# Mutating a minibinder against a Copia-like N-terminal domain

The target is a retrotransposon Copia-like N-terminal domain-containing protein from Boletales.

Target sequence: MGKYDHICELTGSENYPQWRQKITLALKGEGLWQHCSKGTDISDYEEYAIAKPTISNIFHPTPDKIKEIREWIKDDAKAREIICQKISSIVLSLLDKKKSASEQWEILAGHYA

Starting binder sequence: MSEEEILAGLSDYEQLEVIYEIYRQFANDPKAKKEWAEKGYADGWEDLEELVEEIEEVLKRAQ

Predicted structure:
Amino acid sequence: MGKYDHICELTGSENYPQWRQKITLALKGEGLWQHCSKGTDISDYEEYAIAKPTISNIFHPTPDKIKEIREWIKDDAKAREIICQKISSIVLSLLDKKKSASEQWEILAGHYA
Amino acid sequence: MSEEEILAGLSDYEQLEVIYEIYRQFANDPKAKKEWAEKGYADGWEDLEELVEEIEEVLKRAQ
Repeated sequence: MGKYDHICELTGSENYPQWRQKITLALKGEGLWQHCSKGTDISDYEEYAIAKPTISNIFHPTPDKIKEIREWIKDDAKAREIICQKISSIVLSLLDKKKSASEQWEILAGHYA
Repeated sequence: MSEEEILAGLSDYEQLEVIYEIYRQFANDPKAKKEWAEKGYADGWEDLEELVEEIEEVLKRAQ
């Protein structure tokens, strides 16, 4: 039994608002919403989009940069799993395997919002 | 050209591809390993090696 079995399967525009609402809550519950959020207000801690690796000095490996990149990779994989777990096979065919969770979230919004 | 300018036109995984090549070359450089240990980072070298493998896995899955 999956943790998210209570969430409807996304089939298209007709149930996208309900699916989006529940997946947003699931991402927030895992601390992953910041991967998909578009918020720029640092005082709005739930909506602030800070999940991407810091690119400043990223070409110079340090233990801190390694930790940041590893955390981002792990969190991106978890977010992708949550987003894709409750999507019909037809909708899943629209997603690009070459895209992060953030980018796949935007693909779905572009198709069904 | 800054790091930000190099990466700005790339998708998240295209950015990882650039990072992968840089970090992989660093991880395979014996001089870099020695210098890293001299800086007191010796405990973190295994984390670097694991990161390189983790990025490679992501990039393979994205093909």

Every structure and outcome here reflects a computed view of the interface, not a laboratory measurement.

1. The predicted effect of D12N/Y13E/I22F/I55M on affinity is strongly detrimental. In the starting binder's second helix, D12 forms a salt bridge with target K52, Y13 hydrogen-bonds to target D76 and R80, and I22 rests on target F59. Binder I55 only grazes the target. Glutamate at 13 would replace an aromatic ring with a negative charge near D76, but the mutant cannot be placed reliably, so the cause is uncertain.

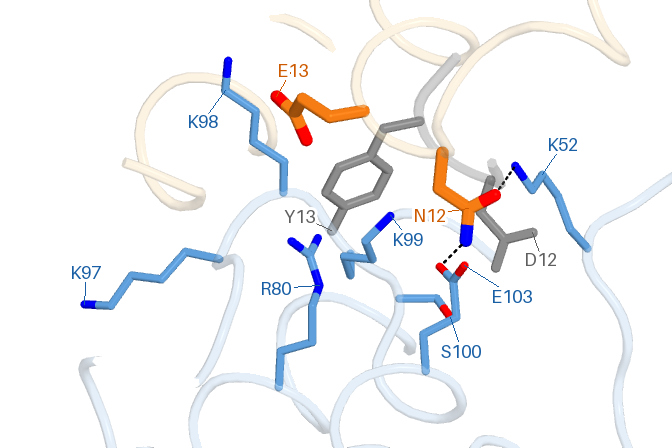
Binder mutations Y13E and D12N near target K52, R80 and K97 to S100, with old side chains gray, new ones orange and target residues blue. The close-ups each come from a single predicted structure, whose polar contacts are dashed; some don't hold up in repeat predictions, and the text doesn't count them.

2. Y23L/D47W/A62S likely disfavors complex formation relative to the starting design. Binder Y23, in the second helix, hydrogen-bonds to the backbone of target I58. Leucine still packs there but has no hydroxyl to make the bond. In the fourth helix, W47 gives up a salt bridge with target R70 for a glancing contact, while S62 stays against target K98. Either polar loss could contribute.

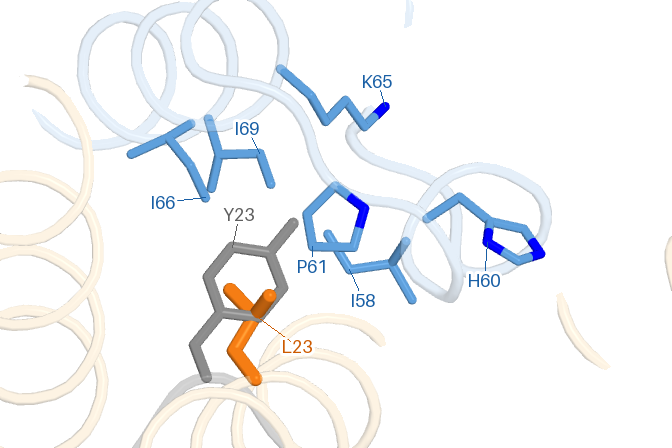
Binder mutation Y23L with target I58, P61, I66 and I69.

3. Introducing D12E/Y13S/Y41N into the binder sharply decreases its predicted affinity. No dependable complex emerges. Serine is probably too short to stand in for Y13 against target W72 and K98 to S100, and N41, in the fourth helix, lacks the ring that lay on target P63. Glutamate keeps the charge at 12 but extends its reach near the like-charged target E103.

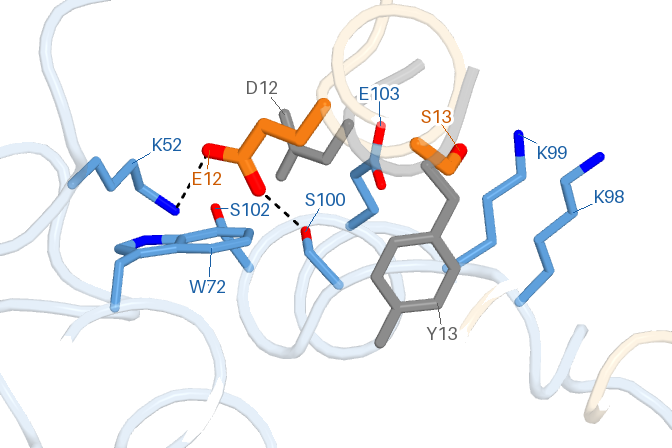
Binder mutations D12E and Y13S with target K52, W72, K98 to S100 and E103.

4. Once D12E/I19M/D47R/E50D is made, the modelled interaction is severely undermined, and its geometry is unresolved. Binder D47 and E50 both paired with target R70, so an arginine at 47 may bring repulsion, and the shorter D50 may fall short. The mutant also replaces I19, which packed on target I58, and repeats D12E, leaving several possible causes.

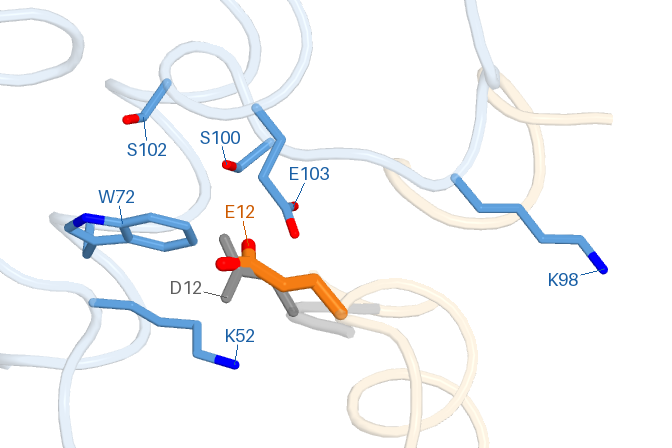
Binder mutation D12E with target K52, W72, S100 and E103.

5. The L7Y/G44A/V58L mutant's predicted grip on the target is tighter than before. In the first helix, Y7 keeps leucine's packing on target I55, leaves F59 and adds a hydrogen bond to the backbone of target P53. In the fourth helix, A44 supplies a methyl group against target P63, where glycine made no steady contact, and alanine generally suits a helix better. Binder L58 only brushes the target. Y7 and A44 are plausible sources of the gain, and all three mutations are carried forward in the best design so far.

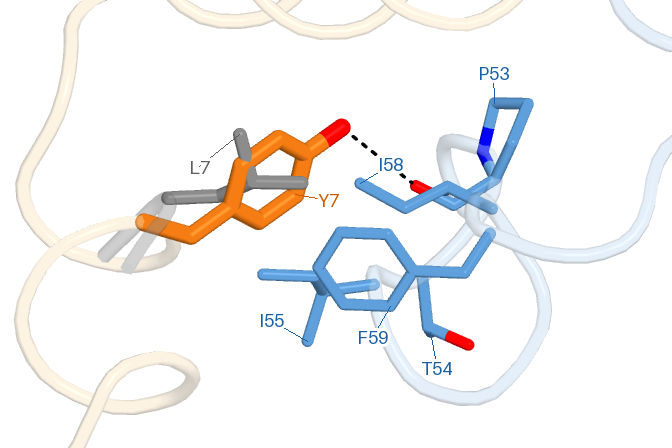
Binder mutation L7Y with target P53, I55, I58 and F59.

6. The computed effect of Y7F/I19M/F26A/A44I on affinity is detrimental. Without its hydroxyl, binder F7 loses the bond to target P53 and settles on I58. A26, in the second helix, no longer reaches target P61, while M19 keeps isoleucine's contact with target I69. I44 spreads over target P61, T62, P63 and I66, but this wider packing apparently does not offset the losses.

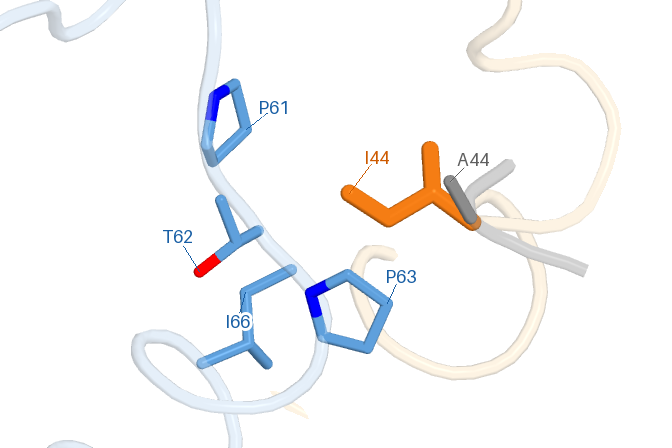
Binder mutation A44I with target P61, T62, P63 and I66, the old binder laid onto the new pose.

7. Y13F/I22T/L58F likely disfavors complex formation by a wide margin. Binder F13 loses tyrosine's hydrogen bonds to target D76 and R80 and keeps only its packing on K98, which suggests that the hydroxyl helps seat the ring. The smaller, more polar T22 retains target F59 but releases I58. Binder F58 gains packing on target R80 without rescuing the mutant.

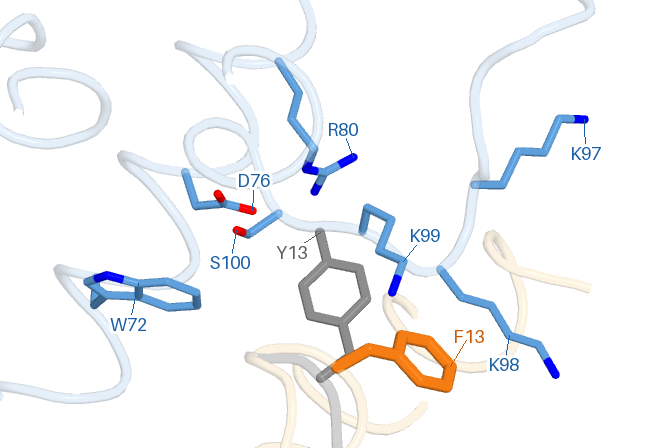
Binder mutation Y13F with target W72, D76, R80 and K97 to S100.

8. Introducing E3Y/E4N/D47V leaves the predicted affinity about unchanged. In the first helix, Y3 packs on target I58 and F59, and N4 hydrogen-bonds to the I58 backbone. V47 trades the salt bridge with target R70 for nonpolar contact with I66. Elsewhere, binder D12 loses its salt bridge with K52, and Y13 loses its bond to D76. Gains and losses may cancel, and the mutations are not kept.

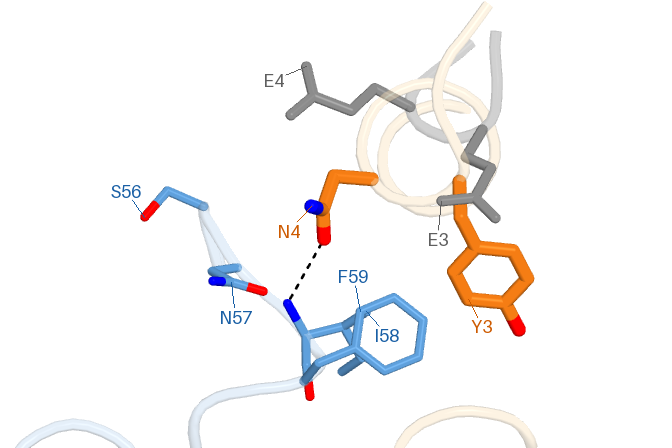
Binder mutations E4N and E3Y with target S56 to F59, the old binder laid onto the new pose.

9. Once L16W/I22V/D47N/E54R is made, the predicted interaction is greatly weakened. In the second helix, W16 packs on target K52, I69, W72 and I73, far more closely than leucine did, but its bulk may displace binder D12, which loses target W72 and S100. V22 shifts from target I58 toward P61. N47 and R54 each remove a salt bridge with target R70, and R54 brings positive charge to that area.

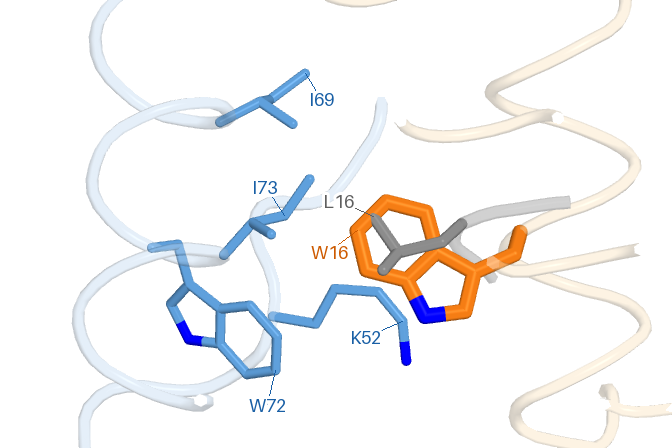
Binder mutation L16W with target K52, I69, W72 and I73.

10. The E3D/L16A/L51F/A62V mutant's grip is expected to be much looser than before, and no trustworthy binding arrangement is found. Binder L51, in the fourth helix, sat against target I66, I69 and R70, where a rigid ring may fit less well. A16 could leave a gap by target W72. The changes at 3 and 62 lie toward the edges, but cannot be excluded as causes.

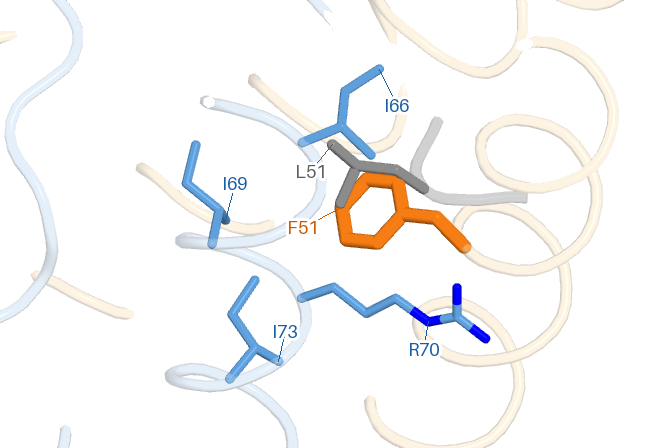
Binder mutation L51F with target I66, I69, R70 and I73.

11. The modelled effect of Y7I/Y41M/L51I on affinity is detrimental. Binder M41 and I51 keep the same target partners as their predecessors. I7, however, loses both the bond to target P53 and the packing on I55, and merely skims I58. As in mutant 6, removing Y7 accompanies a decline, which points to a useful role for its polar-tipped ring.

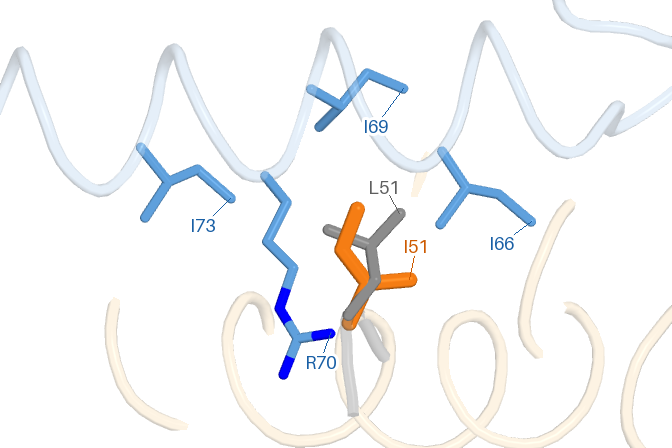
Binder mutation L51I with target I66, I69, R70 and I73.

12. E4D/L16G/F26Y/L51K likely disfavors complex formation heavily. The model offers no reliable placement, so explanations rest on chemistry. Binder K51 would put a positive charge against target I66 and I69 and beside R70, while G16 removes a side chain and may loosen the second helix. The milder changes at 4 and 26 alter residues that touched target I55 and P61, respectively.

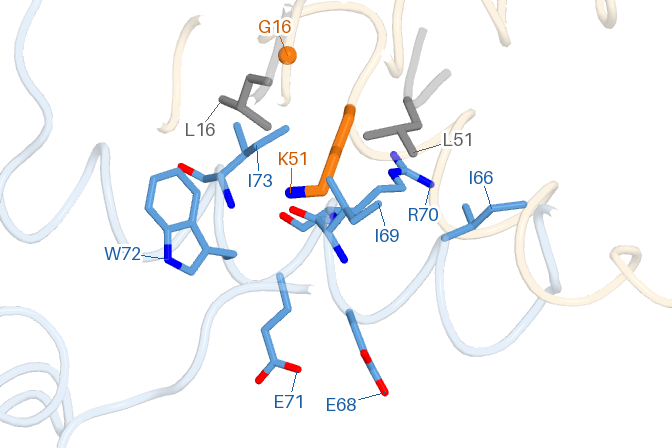
Binder mutations L51K and L16G with target I66 and E68 to I73, the mutant laid onto the earlier design's pose.

13. Introducing E3D/Y13L/F26H/L51S greatly decreases the computed affinity, again leaving the complex ill-defined. Binder L13 cannot hydrogen-bond to target D76 or R80, and S51 offers little nonpolar surface to target I66 and I69. H26 also puts a more polar ring where phenylalanine met target P61. The separate contributions of these changes, and of D3, remain unknown.

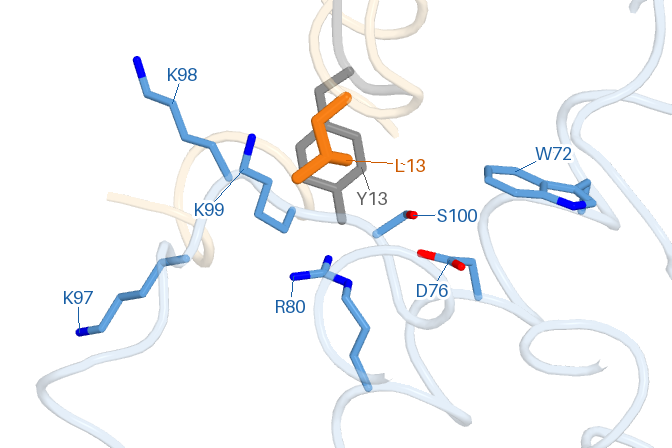
Binder mutation Y13L with target W72, D76, R80 and K97 to S100.

14. Once D12N/I19G/Y41A/L51F is made, the interaction is predicted to be badly undermined. Binder N12 holds target K52 by a hydrogen bond instead of a salt bridge, and loses its bond to S100. The neighboring Y13, although unchanged, loses its bonds to target D76 and R80. G19 and A41 give up packing on target I69 and P63, respectively, which the added contact of F51 with I73 does not appear to repay.

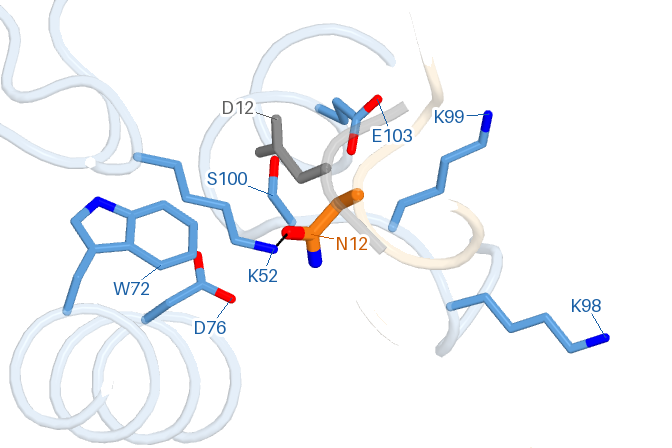
Binder mutation D12N with target K52, W72, D76, S100 and E103.

15. The D12Y/L16F/E54D mutant's modelled grip is far looser than before. Binder Y12 spreads across target K52, W72 and K98 to S100, while Y13 loses W72 and its bonds to D76 and R80. With F16 also against W72, the new rings may crowd Y13 out of position. The shorter D54 fails to keep the salt bridge with target R70.

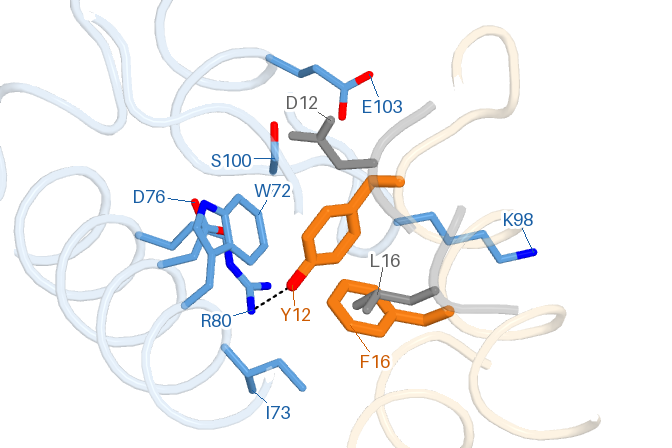
Binder mutations D12Y and L16F with target W72, I73, K98, S100 and E103.

16. The expected effect of E4Q/A8D/Q25A/F26R on affinity is beneficial. Binder Q4, whose amide can donate hydrogen bonds as glutamate normally cannot, bonds to the backbone of target I55 and I58. R26 exchanges packing on target P61 for a bond to the F59 backbone. D8 scarcely meets the target, and A25 makes no steady contact. Binder E17 gains a salt bridge with target K98, while D12 loses the one with K52. The new backbone bonds may explain the gain, and all four mutations are carried forward in the best design so far.

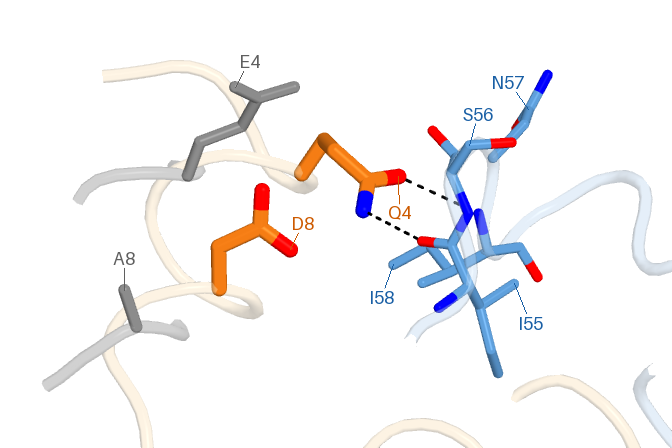
Binder mutations E4Q and A8D with target I55 to I58, the old binder laid onto the new pose.

17. E3R/Y7D/Q63R likely disfavors complex formation strongly. Binder R3 leaves target F59 for A51. Y7, which by now hydrogen-bonds to target K52 and packs on I58, gives way to an aspartate with no steady contact. Binder Q4 also loses its backbone bonds, suggesting that the first helix has slipped from the target loop. At the binder's C-terminus, R63 loses only a faint contact with target K97.

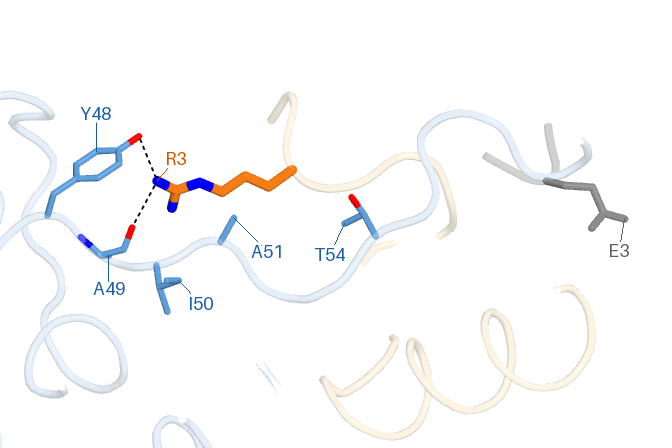
Binder mutation E3R with target Y48 to A51 and T54, the old binder laid onto the new pose.

18. Introducing Q4I/A44V/E50F markedly decreases the predicted affinity. Binder I4 cannot make glutamine's hydrogen bonds and has no lasting target contact. V44 still meets target P63 and F50 still meets R70, but the binder shifts, and E3, Y7 and E17 lose contacts with target F59, I58 and K98, respectively. Loss of the Q4 anchor is a plausible cause, though the added bulk at 44 or 50 may contribute.

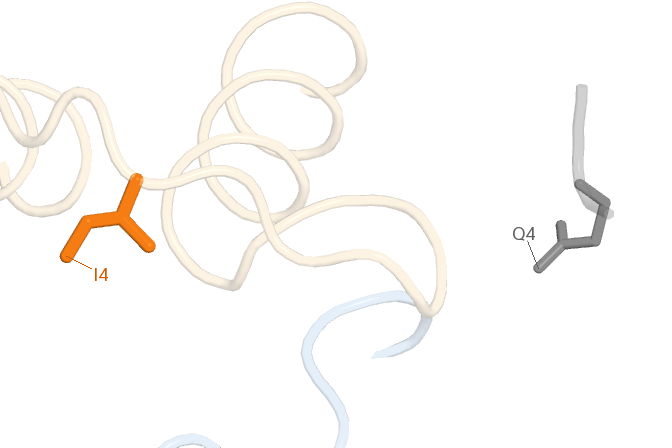
Binder mutation Q4I, the old binder laid onto the new pose, with no target residue close enough to be drawn.

The best design overall is mutant 16, which carries E4Q/L7Y/A8D/Q25A/F26R/G44A/V58L. It has a confidently modelled interface and is predicted to bind far better than the starting design.

Final binder sequence: MSEQEIYDGLSDYEQLEVIYEIYRARANDPKAKKEWAEKGYADAWEDLEELVEEIEELLKRAQ

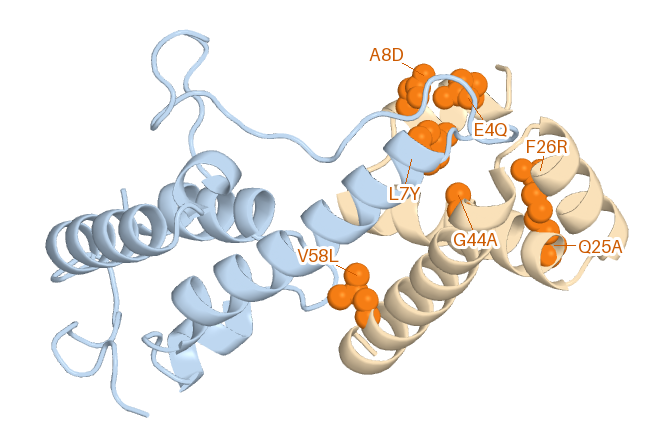
The final complex, with the target pale blue, the binder pale orange and the side chains that differ from the start as orange spheres.

Because every mutant combines several changes, preferences at single positions are inferences. Along the target loop from K52 to P61, the predictions favor side chains that hydrogen-bond as well as pack. Binder Q4, Y23 and R26 reach the loop's backbone, Y7 bonds to K52, and I19 and I22 supply nonpolar contact with I55, I58 and F59.

Near target W72, D76, R80 and K98 to S100, the predictions favor tyrosine at binder position 13, flanked by the short acid D12 and the medium-sized L16. Every mutant that alters one of these three fares much worse, although the salt bridge from D12 to K52 appears dispensable.

Along the target helix from P63 to R70, the predictions favor nonpolar packing from binder W36, Y41, A44, L48 and L51, with acids facing R70. D47 can be replaced in at least one combination, whereas both mutants that alter E54 fare poorly.

The predictions argue against positive charge facing R70, polar residues at 51, glycine in the contacting part of the second helix, large rings at 12 or 16, and replacing the hydrogen-bonding side chains at 4, 7, 13 and 23 with nonpolar ones.